Designing a minibinder against a bacterial Rrf2 family transcriptional regulator

A valine sticks out near the start of a helix on our target, a bacterial Rrf2 family transcriptional regulator, offering a small nonpolar knob in a site otherwise rich in positive charge. We approach it with a minibinder of 77 residues. All the structures and outcomes here come from a structure prediction model, so real molecules may behave differently.

Here is the target: MASVNTQFSIAVHVMTAIAHHDGIFASEILAGSVNANPVFVKRILVKLSKAKLAKTTVGKSGGYGLARSPKSISLLDIYSAVNPPDAFAIHTYPVRKECVVSSNIKEVMSDILVDTQEAVHRELRQTTLADVVAKIRARSD

And here is the starting binder: SIWEAWRKRGGTTYRIRADQEGDEIRFSVFDGDDEIYVAIVDNMDVSSPRDRRRLLAAAEEWIEFYNEHPEDFALLD

Folding the sequences together gives this model.
Amino acid sequence: MASVNTQFSIAVHVMTAIAHHDGIFASEILAGSVNANPVFVKRILVKLSKAKLAKTTVGKSGGYGLARSPKSISLLDIYSAVNPPDAFAIHTYPVRKECVVSSNIKEVMSDILVDTQEAVHRELRQTTLADVVAKIRARSD
Amino acid sequence: SIWEAWRKRGGTTYRIRADQEGDEIRFSVFDGDDEIYVAIVDNMDVSSPRDRRRLLAAAEEWIEFYNEHPEDFALLD
């Protein structure tokens, strides 16, 4: 079973497989590429469809294709589509009001983690699905 | 242009919706307020009885899959 933290990597894998082969693929084929429970891959495909990153061809020969050019899809678009939990969480133990650290640390850390998450978003925005496909192809040579 | 239908499975009534703007259809299945399935479909006409049957068949297949795997769907959401 896939953890919530891996949804982004599964989504990138699925999108990369579609883009690399430039076609329409049944969810079972995509799940085979990921080598994961097909239910989890199908749930990811629903999220990608909601974000208009994947489109569906109905019928027996149907499946999933890209809704937009790989050059127009950033990794941030995929990240936002799956909306994973932030990498870091702030503890929820009760505040001890007599302690200045206890009274303030959650707000201080919250501000720091907002900036950290923005930096993650900036990095993901700079890489497109086309870039990922190119990197894969370079390694297979 | 909007078309809706309903299908009952396992004590739940699912709402099926196809909302077409131009050539693009947002095809959805709802469990109550939860949009449990979305597909972006083209090259179909939501006013066509034949295309409605094709969309309904796809929805029924997905609802069947959804009902066969309730624990796995709960874990991701």

That knob is the target's Val39, and the binder's helix surrounds it with Phe65, His69, Asp72 and Phe73. Further along, the binder's fourth strand runs beside a target strand, with a backbone hydrogen bond from binder Ile40 to target Thr56. The binder's Glu24 and Asp42 form salt bridges with the target's Lys52 and Lys55, respectively. Each mutant is made from the running best, which at first is this design.

We begin with Arg26→Lys + Ile40→Tyr + Val41→Ile, and predicted binding is weaker. Binder Tyr40 keeps the backbone bond but trades target Lys55 for Ser49, Ile41 adds contact with target Thr56, and Lys26 loses a faint touch on target Lys50. Larger side chains on this strand need not fit better.

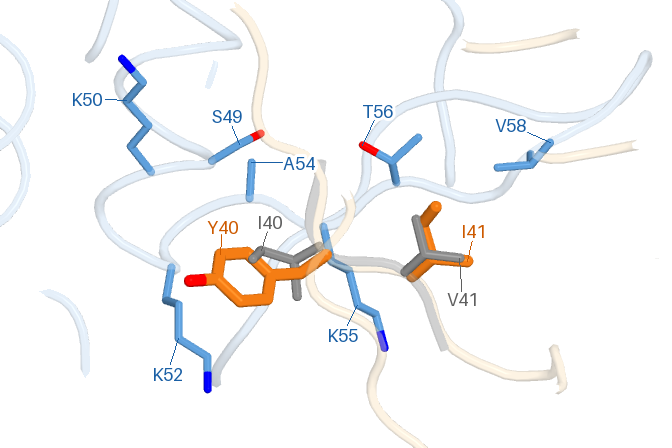
Ile40→Tyr + Val41→Ile near target Ser49, Lys52, Lys55, Thr56 and Val58, with old side chains gray, new ones orange and target residues blue. Dashes in these pictures mark polar contacts in a single prediction; the description keeps to bonds found in a majority of the models.

With His69→Leu + Asp72→Tyr, predicted binding is much weaker. Both original residues lie against target Val39, and without them the model cannot place the binder reliably. A greasier rim might seem to suit a valine, but these positions may need some polarity.

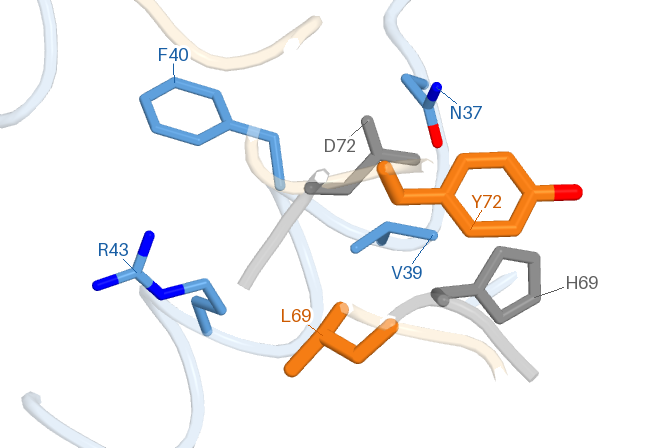
His69→Leu + Asp72→Tyr beside target Asn37, Val39, Phe40 and Arg43.

Phe65→Val + Phe73→Tyr also weakens predicted binding sharply. The two phenylalanines cover target Val39, with Phe65 reaching target Lys42 and Phe73 target Arg43. No trustworthy pose emerges, so the cause could be the missing ring, the added hydroxyl or both.

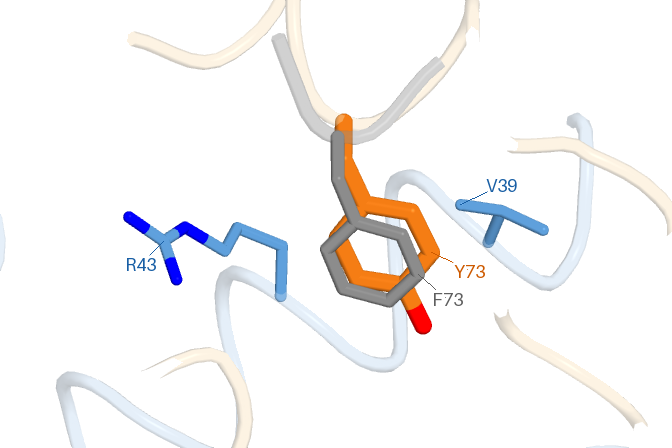
Phe73→Tyr with target Val39 and Arg43.

Next comes Val41→Tyr + Met44→Ser + Phe73→Trp, for which predicted binding is far weaker. Binder Tyr41 spreads across target Thr56, Thr57 and Val58, Trp73 keeps the old partners, and binder Glu21 gains a salt bridge to target Lys52. The visible loss is the methionine's hold on target Val58, which may not explain so large a drop.

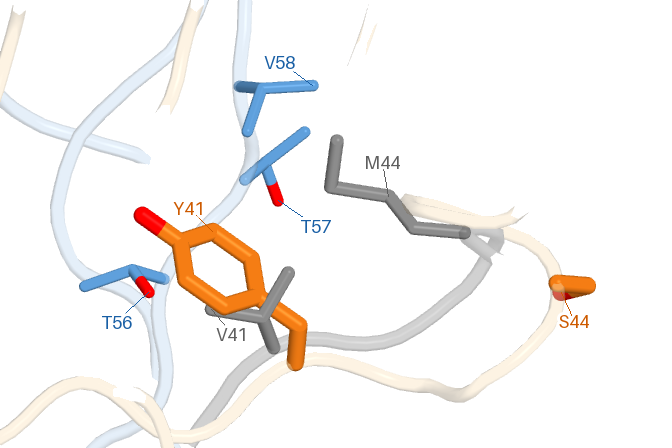
Val41→Tyr + Met44→Ser beside target Thr56, Thr57 and Val58.

Predicted binding is much weaker for Ile40→Tyr + Asp42→Ser + Phe73→Leu, and the binder's placement becomes uncertain. Serine cannot keep the salt bridge to target Lys55, and leucine offers no ring to target Val39 and Arg43. With strand and helix changed together, we cannot divide the blame.

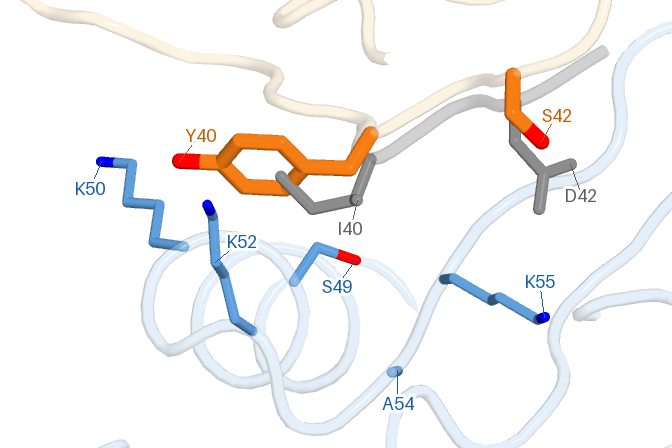
Ile40→Tyr + Asp42→Ser near target Ser49, Lys52 and Lys55.

The mutant Val41→Tyr + Arg54→Thr + Leu75→Ile is predicted to bind far more weakly. Beforehand, binder Val41 rests on target Val58, Arg54 grazes it, and Leu75 has no lasting partner. Afterwards there is no dependable pose. Both mutants carrying Tyr41 fare badly, perhaps because the ring is too bulky there.

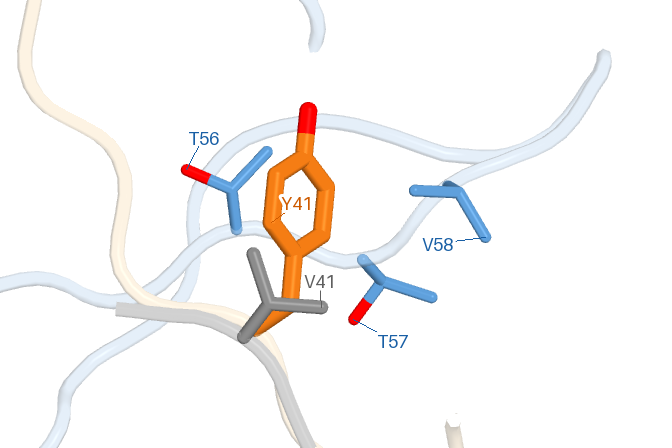
Val41→Tyr against target Thr56, Thr57 and Val58.

Now take Val38→Leu + His69→Val + Pro70→Asp: predicted binding is again much weaker. Binder Val38 normally sits against target Ser49 and Lys50, and His69 against target Val39, while Pro70 makes no steady contact. Leucine generally suits strands less than valine does, and valine suits helices poorly, but the modelled complex is too uncertain to confirm either idea.

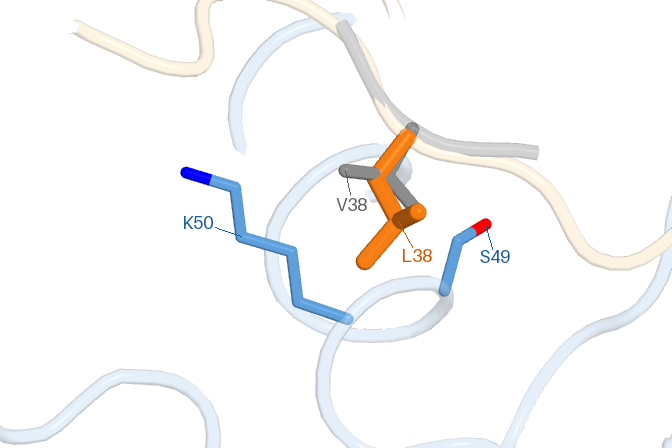
Val38→Leu, laid onto the earlier design's pose, beside target Ser49 and Lys50.

Phe73→Gln + Leu76→Glu gives weaker predicted binding. Binder Gln73 lets go of target Val39 and Arg43, and Glu76 only brushes target Phe40, where leucine covered both Phe40 and Arg43. The binder's His69 and Glu71 pick up that arginine, while its Asp72 leaves the valine. This patch seems to prefer nonpolar cover, even with a positive charge nearby.

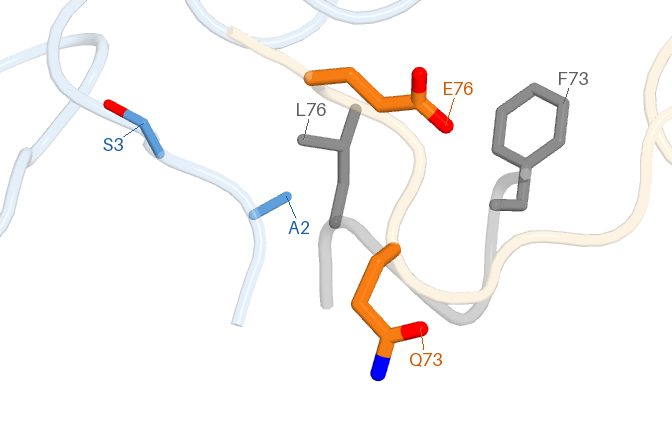
Phe73→Gln + Leu76→Glu, with the old binder laid onto the new pose, near target Ala2 and Ser3.

For Ile40→Thr + Phe65→Trp, the prediction is much weaker binding, with no reliable placement. Threonine offers less hydrocarbon to the long stems of target Lys52 and Lys55, and tryptophan may crowd target Val39 and Lys42. Either could be responsible.

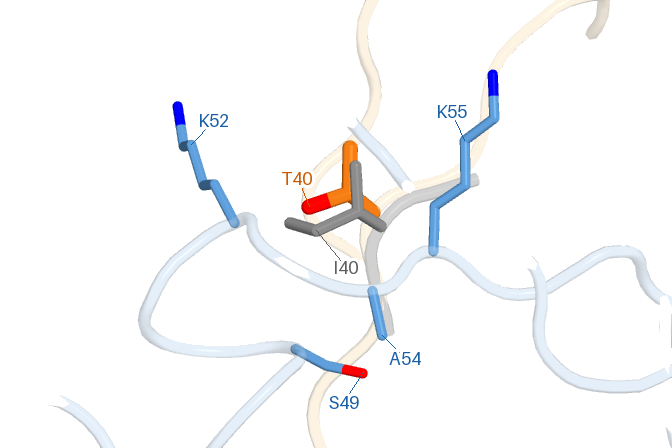
Ile40→Thr among target Ser49, Lys52, Ala54 and Lys55.

Arg54→Gln + Ala74→Val + Asp77→Asn leaves predicted binding far weaker as well. Binder Arg54 only skims target Val58, Asp77 only skims target Arg43, and Ala74 has no regular contact. Such light contacts do not explain why the model can no longer settle on a pose.

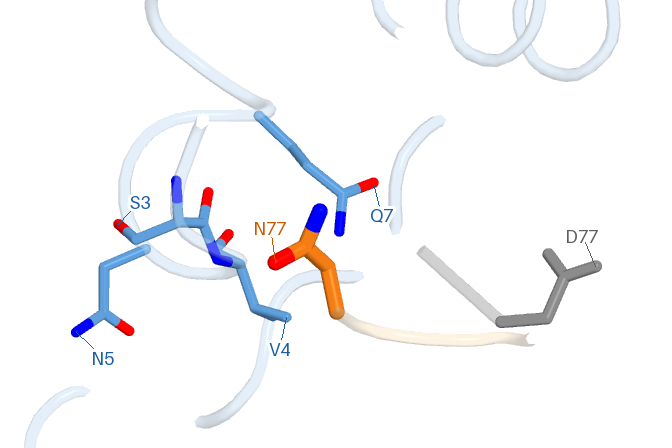
Asp77→Asn, laid onto the earlier design's pose, with target Ser3, Val4, Asn5 and Gln7.

With Ala58→His + His69→Asn + Leu75→Ala, predicted binding is much stronger. The binder's Ala58 hardly reaches the target's Val58, whereas His58 lies against it. Binder Asn69 stays on target Val39 and remains polar, and Ala75 lightly touches target Arg43. The histidine plausibly fills a gap, though this mutant alone cannot show that. All three replacements go forward in the new running best.

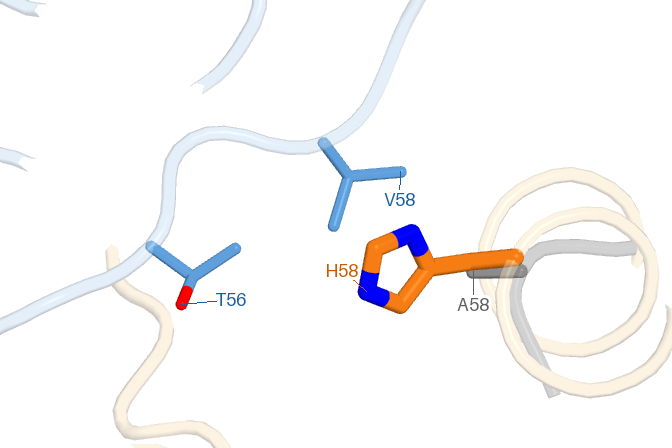
Ala58→His beside target Thr56 and Val58.

On that background, Arg26→Asp + Val41→Ile + Asp72→Glu makes predicted binding weaker. Binder Asp26 gains a salt bridge to target Lys52, while Ile41 and Glu72 stay on target Val58 and Val39. Binder Leu76 reaches target Gln7, but Ala39 comes off target Thr56. The gains may not repay a less snug strand.

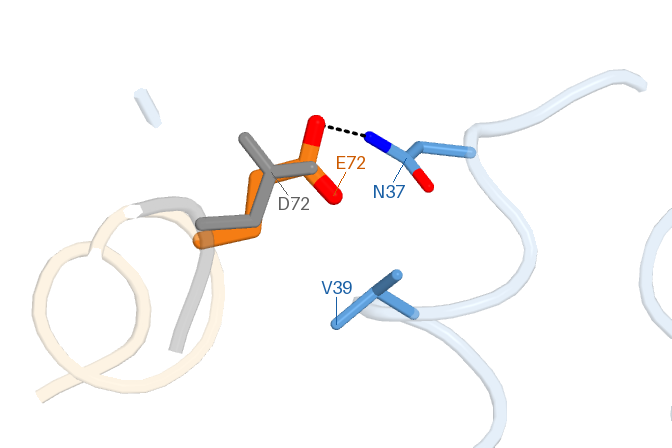
Asp72→Glu next to target Asn37 and Val39.

Predicted binding is also weaker with Ile40→Tyr + Asp77→Asn. Tyrosine again leaves target Lys55, lying instead on Ser49, Lys50 and Lys52. Binder Val38 loses that serine, and Glu35 swaps its backbone hydrogen bond with target Lys50 for a salt bridge. In the running best, binder Asp77 forms a salt bridge with target Arg43, and asparagine gives it up.

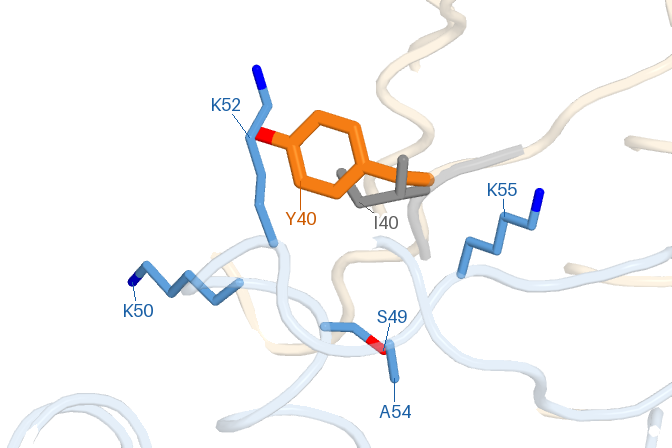
Ile40→Tyr near target Ser49, Lys50, Lys52 and Lys55.

Asp19→Ala + Asp23→Asn + Asp77→Asn leaves predicted binding about the same, and the running best stands. Binder positions 19 and 23 make no steady contact before or after. The salt bridge to target Arg43 disappears again, so it looks dispensable, which points to Tyr40 as the likelier problem in the previous mutant.

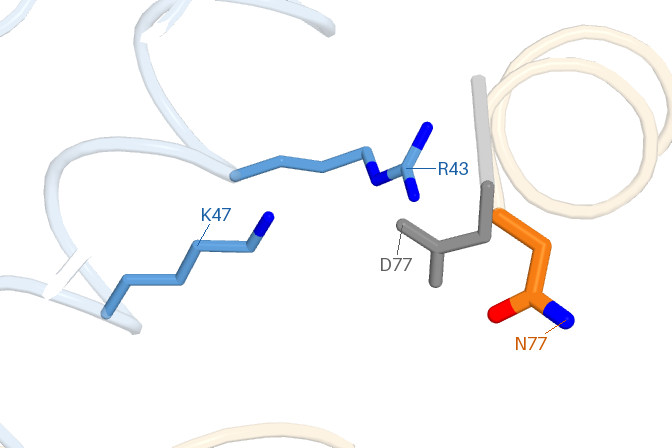
Asp77→Asn with target Arg43 and Lys47.

Glu24→Trp + Trp62→Tyr is predicted to bind more weakly. Binder position 24 exchanges its salt bridge with target Lys52 for contact with Lys55. Binder Trp62 covers target Lys42 and Val46, but the smaller tyrosine scarcely reaches the lysine. Either loss could outweigh what binder Glu35 and Ile40 gain at target Lys50 and Ser49.

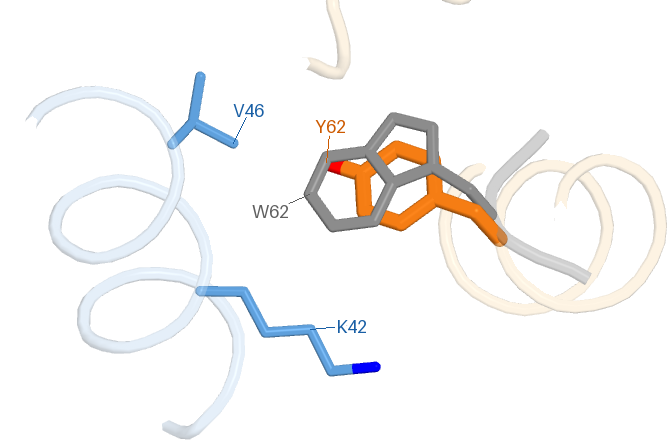
Trp62→Tyr facing target Lys42 and Val46.

For Lys8→Thr + His58→Ala + Asp77→Asn, predicted binding is far weaker. Binder position 8 has no steady partner either way, and Asn77, tolerated earlier, here hydrogen bonds to target Arg43. That leaves the return to alanine, which all but loses target Val58. This is good, if indirect, evidence that the binder's His58 matters.

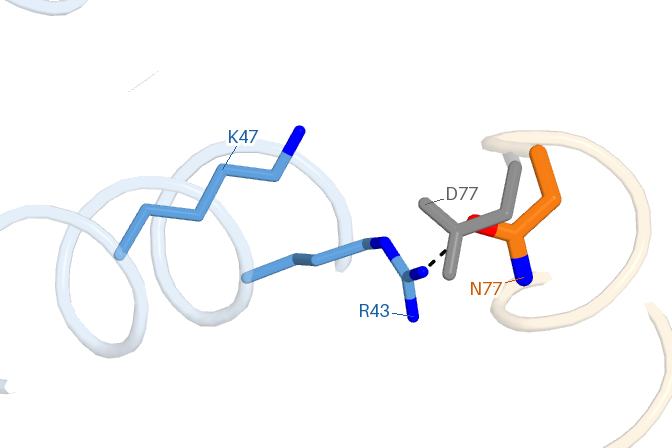
Asp77→Asn beside target Arg43 and Lys47.

Arg26→Asp + Asp72→Glu + Asp77→Asn brings much weaker predicted binding. Binder Asp26 again pairs with target Lys52, Glu72 stays on target Val39, and Asn77 hydrogen bonds to target Arg43. Meanwhile the binder's Glu35, Val38 and Ala39 lose contacts with target Lys50, Ser49 and Thr56, respectively. Both mutants combining Asp26 with Glu72 thus seem to loosen the fourth strand.

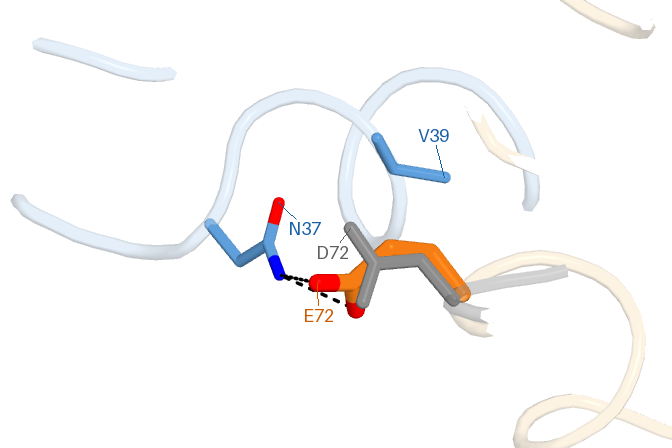
Asp72→Glu near target Asn37 and Val39.

With Arg54→Leu + Pro70→Arg, predicted binding is stronger, and both replacements join the running best. The contacts do not really explain it. Binder Leu54 gives up a hydrogen bond to the backbone of target Val58, and Arg70 finds no steady partner. Binder Glu35 switches from a backbone bond to a salt bridge with target Lys50, and Tyr37 leaves target Val46. Removing a proline may steady the helix, but that is conjecture.

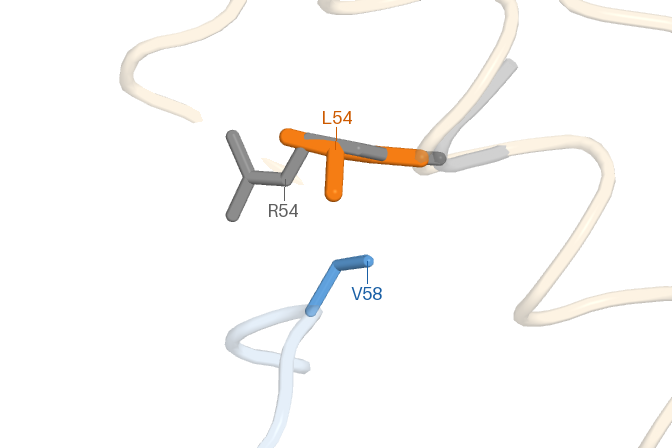
Arg54→Leu beside target Val58.

Glu21→Asp + Ile40→Glu + Asp72→Glu weakens predicted binding. Binder Asp21, like the glutamate before it, makes no steady contact. Glu40 keeps the backbone bond and lies along target Lys52 and Lys55 without forming a salt bridge, while binder Glu24 loses its own bridge to Lys52. Binder Glu72 also drops the hydrogen bond that aspartate now makes to target Asn37. An extra acid beside lysines is apparently no guarantee of a gain.

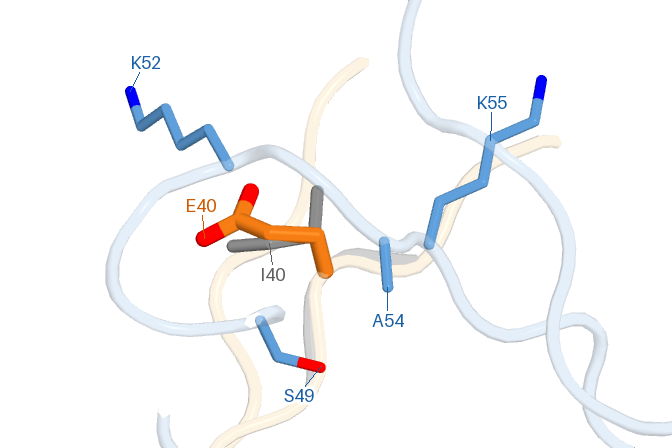
Ile40→Glu among target Ser49, Lys52, Ala54 and Lys55.

The best design overall therefore carries Arg54→Leu + Ala58→His + His69→Asn + Pro70→Arg + Leu75→Ala. Its predicted binding is much stronger than the starting design's, and the model is confident of its interface.

Here is its sequence: SIWEAWRKRGGTTYRIRADQEGDEIRFSVFDGDDEIYVAIVDNMDVSSPRDRRLLLAHAEEWIEFYNENREDFAALD

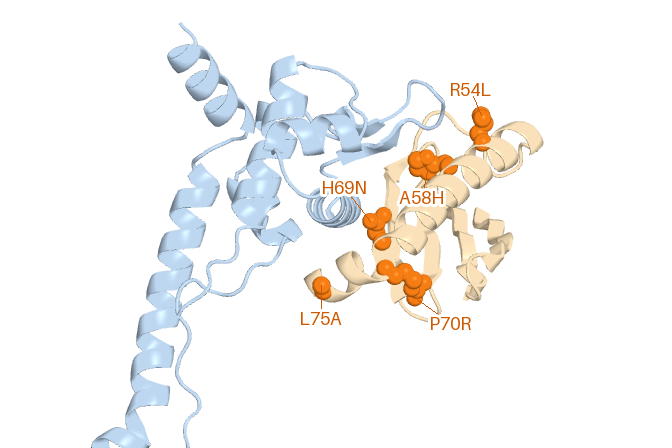
The whole final complex, with the target pale blue, the binder pale orange and the side chains that differ from the start as orange spheres.

So what does this target want? Since the replacements always come in groups, our answer for any one position is an inference. Around the target's Val39, Phe40, Lys42 and Arg43, the predictions favor nonpolar cover from binder Phe65, Phe73 and Leu76, edged by the short, polar Asn69 and Asp72. At the target's Val58, they favor binder Val41 and Met44 together with a side chain long enough to reach across from the helix, as His58 does.

Along the binder's fourth strand, they favor compact Val38 and Ala39, and an aliphatic Ile40 whose backbone bonds to target Thr56. Around that core, the binder's acidic Glu24, Glu35 and Asp42 meet target Lys52, Lys50 and Lys55, while the salt bridge from binder Asp77 appears optional. In the binder, the predictions argue against tyrosine at 40 or 41, polar residues at 40, 73 or 76, aliphatic ones at 69, and resizing the rings at 62, 65 and 73. They also caution against gaining a salt bridge at the cost of the strand's close fit.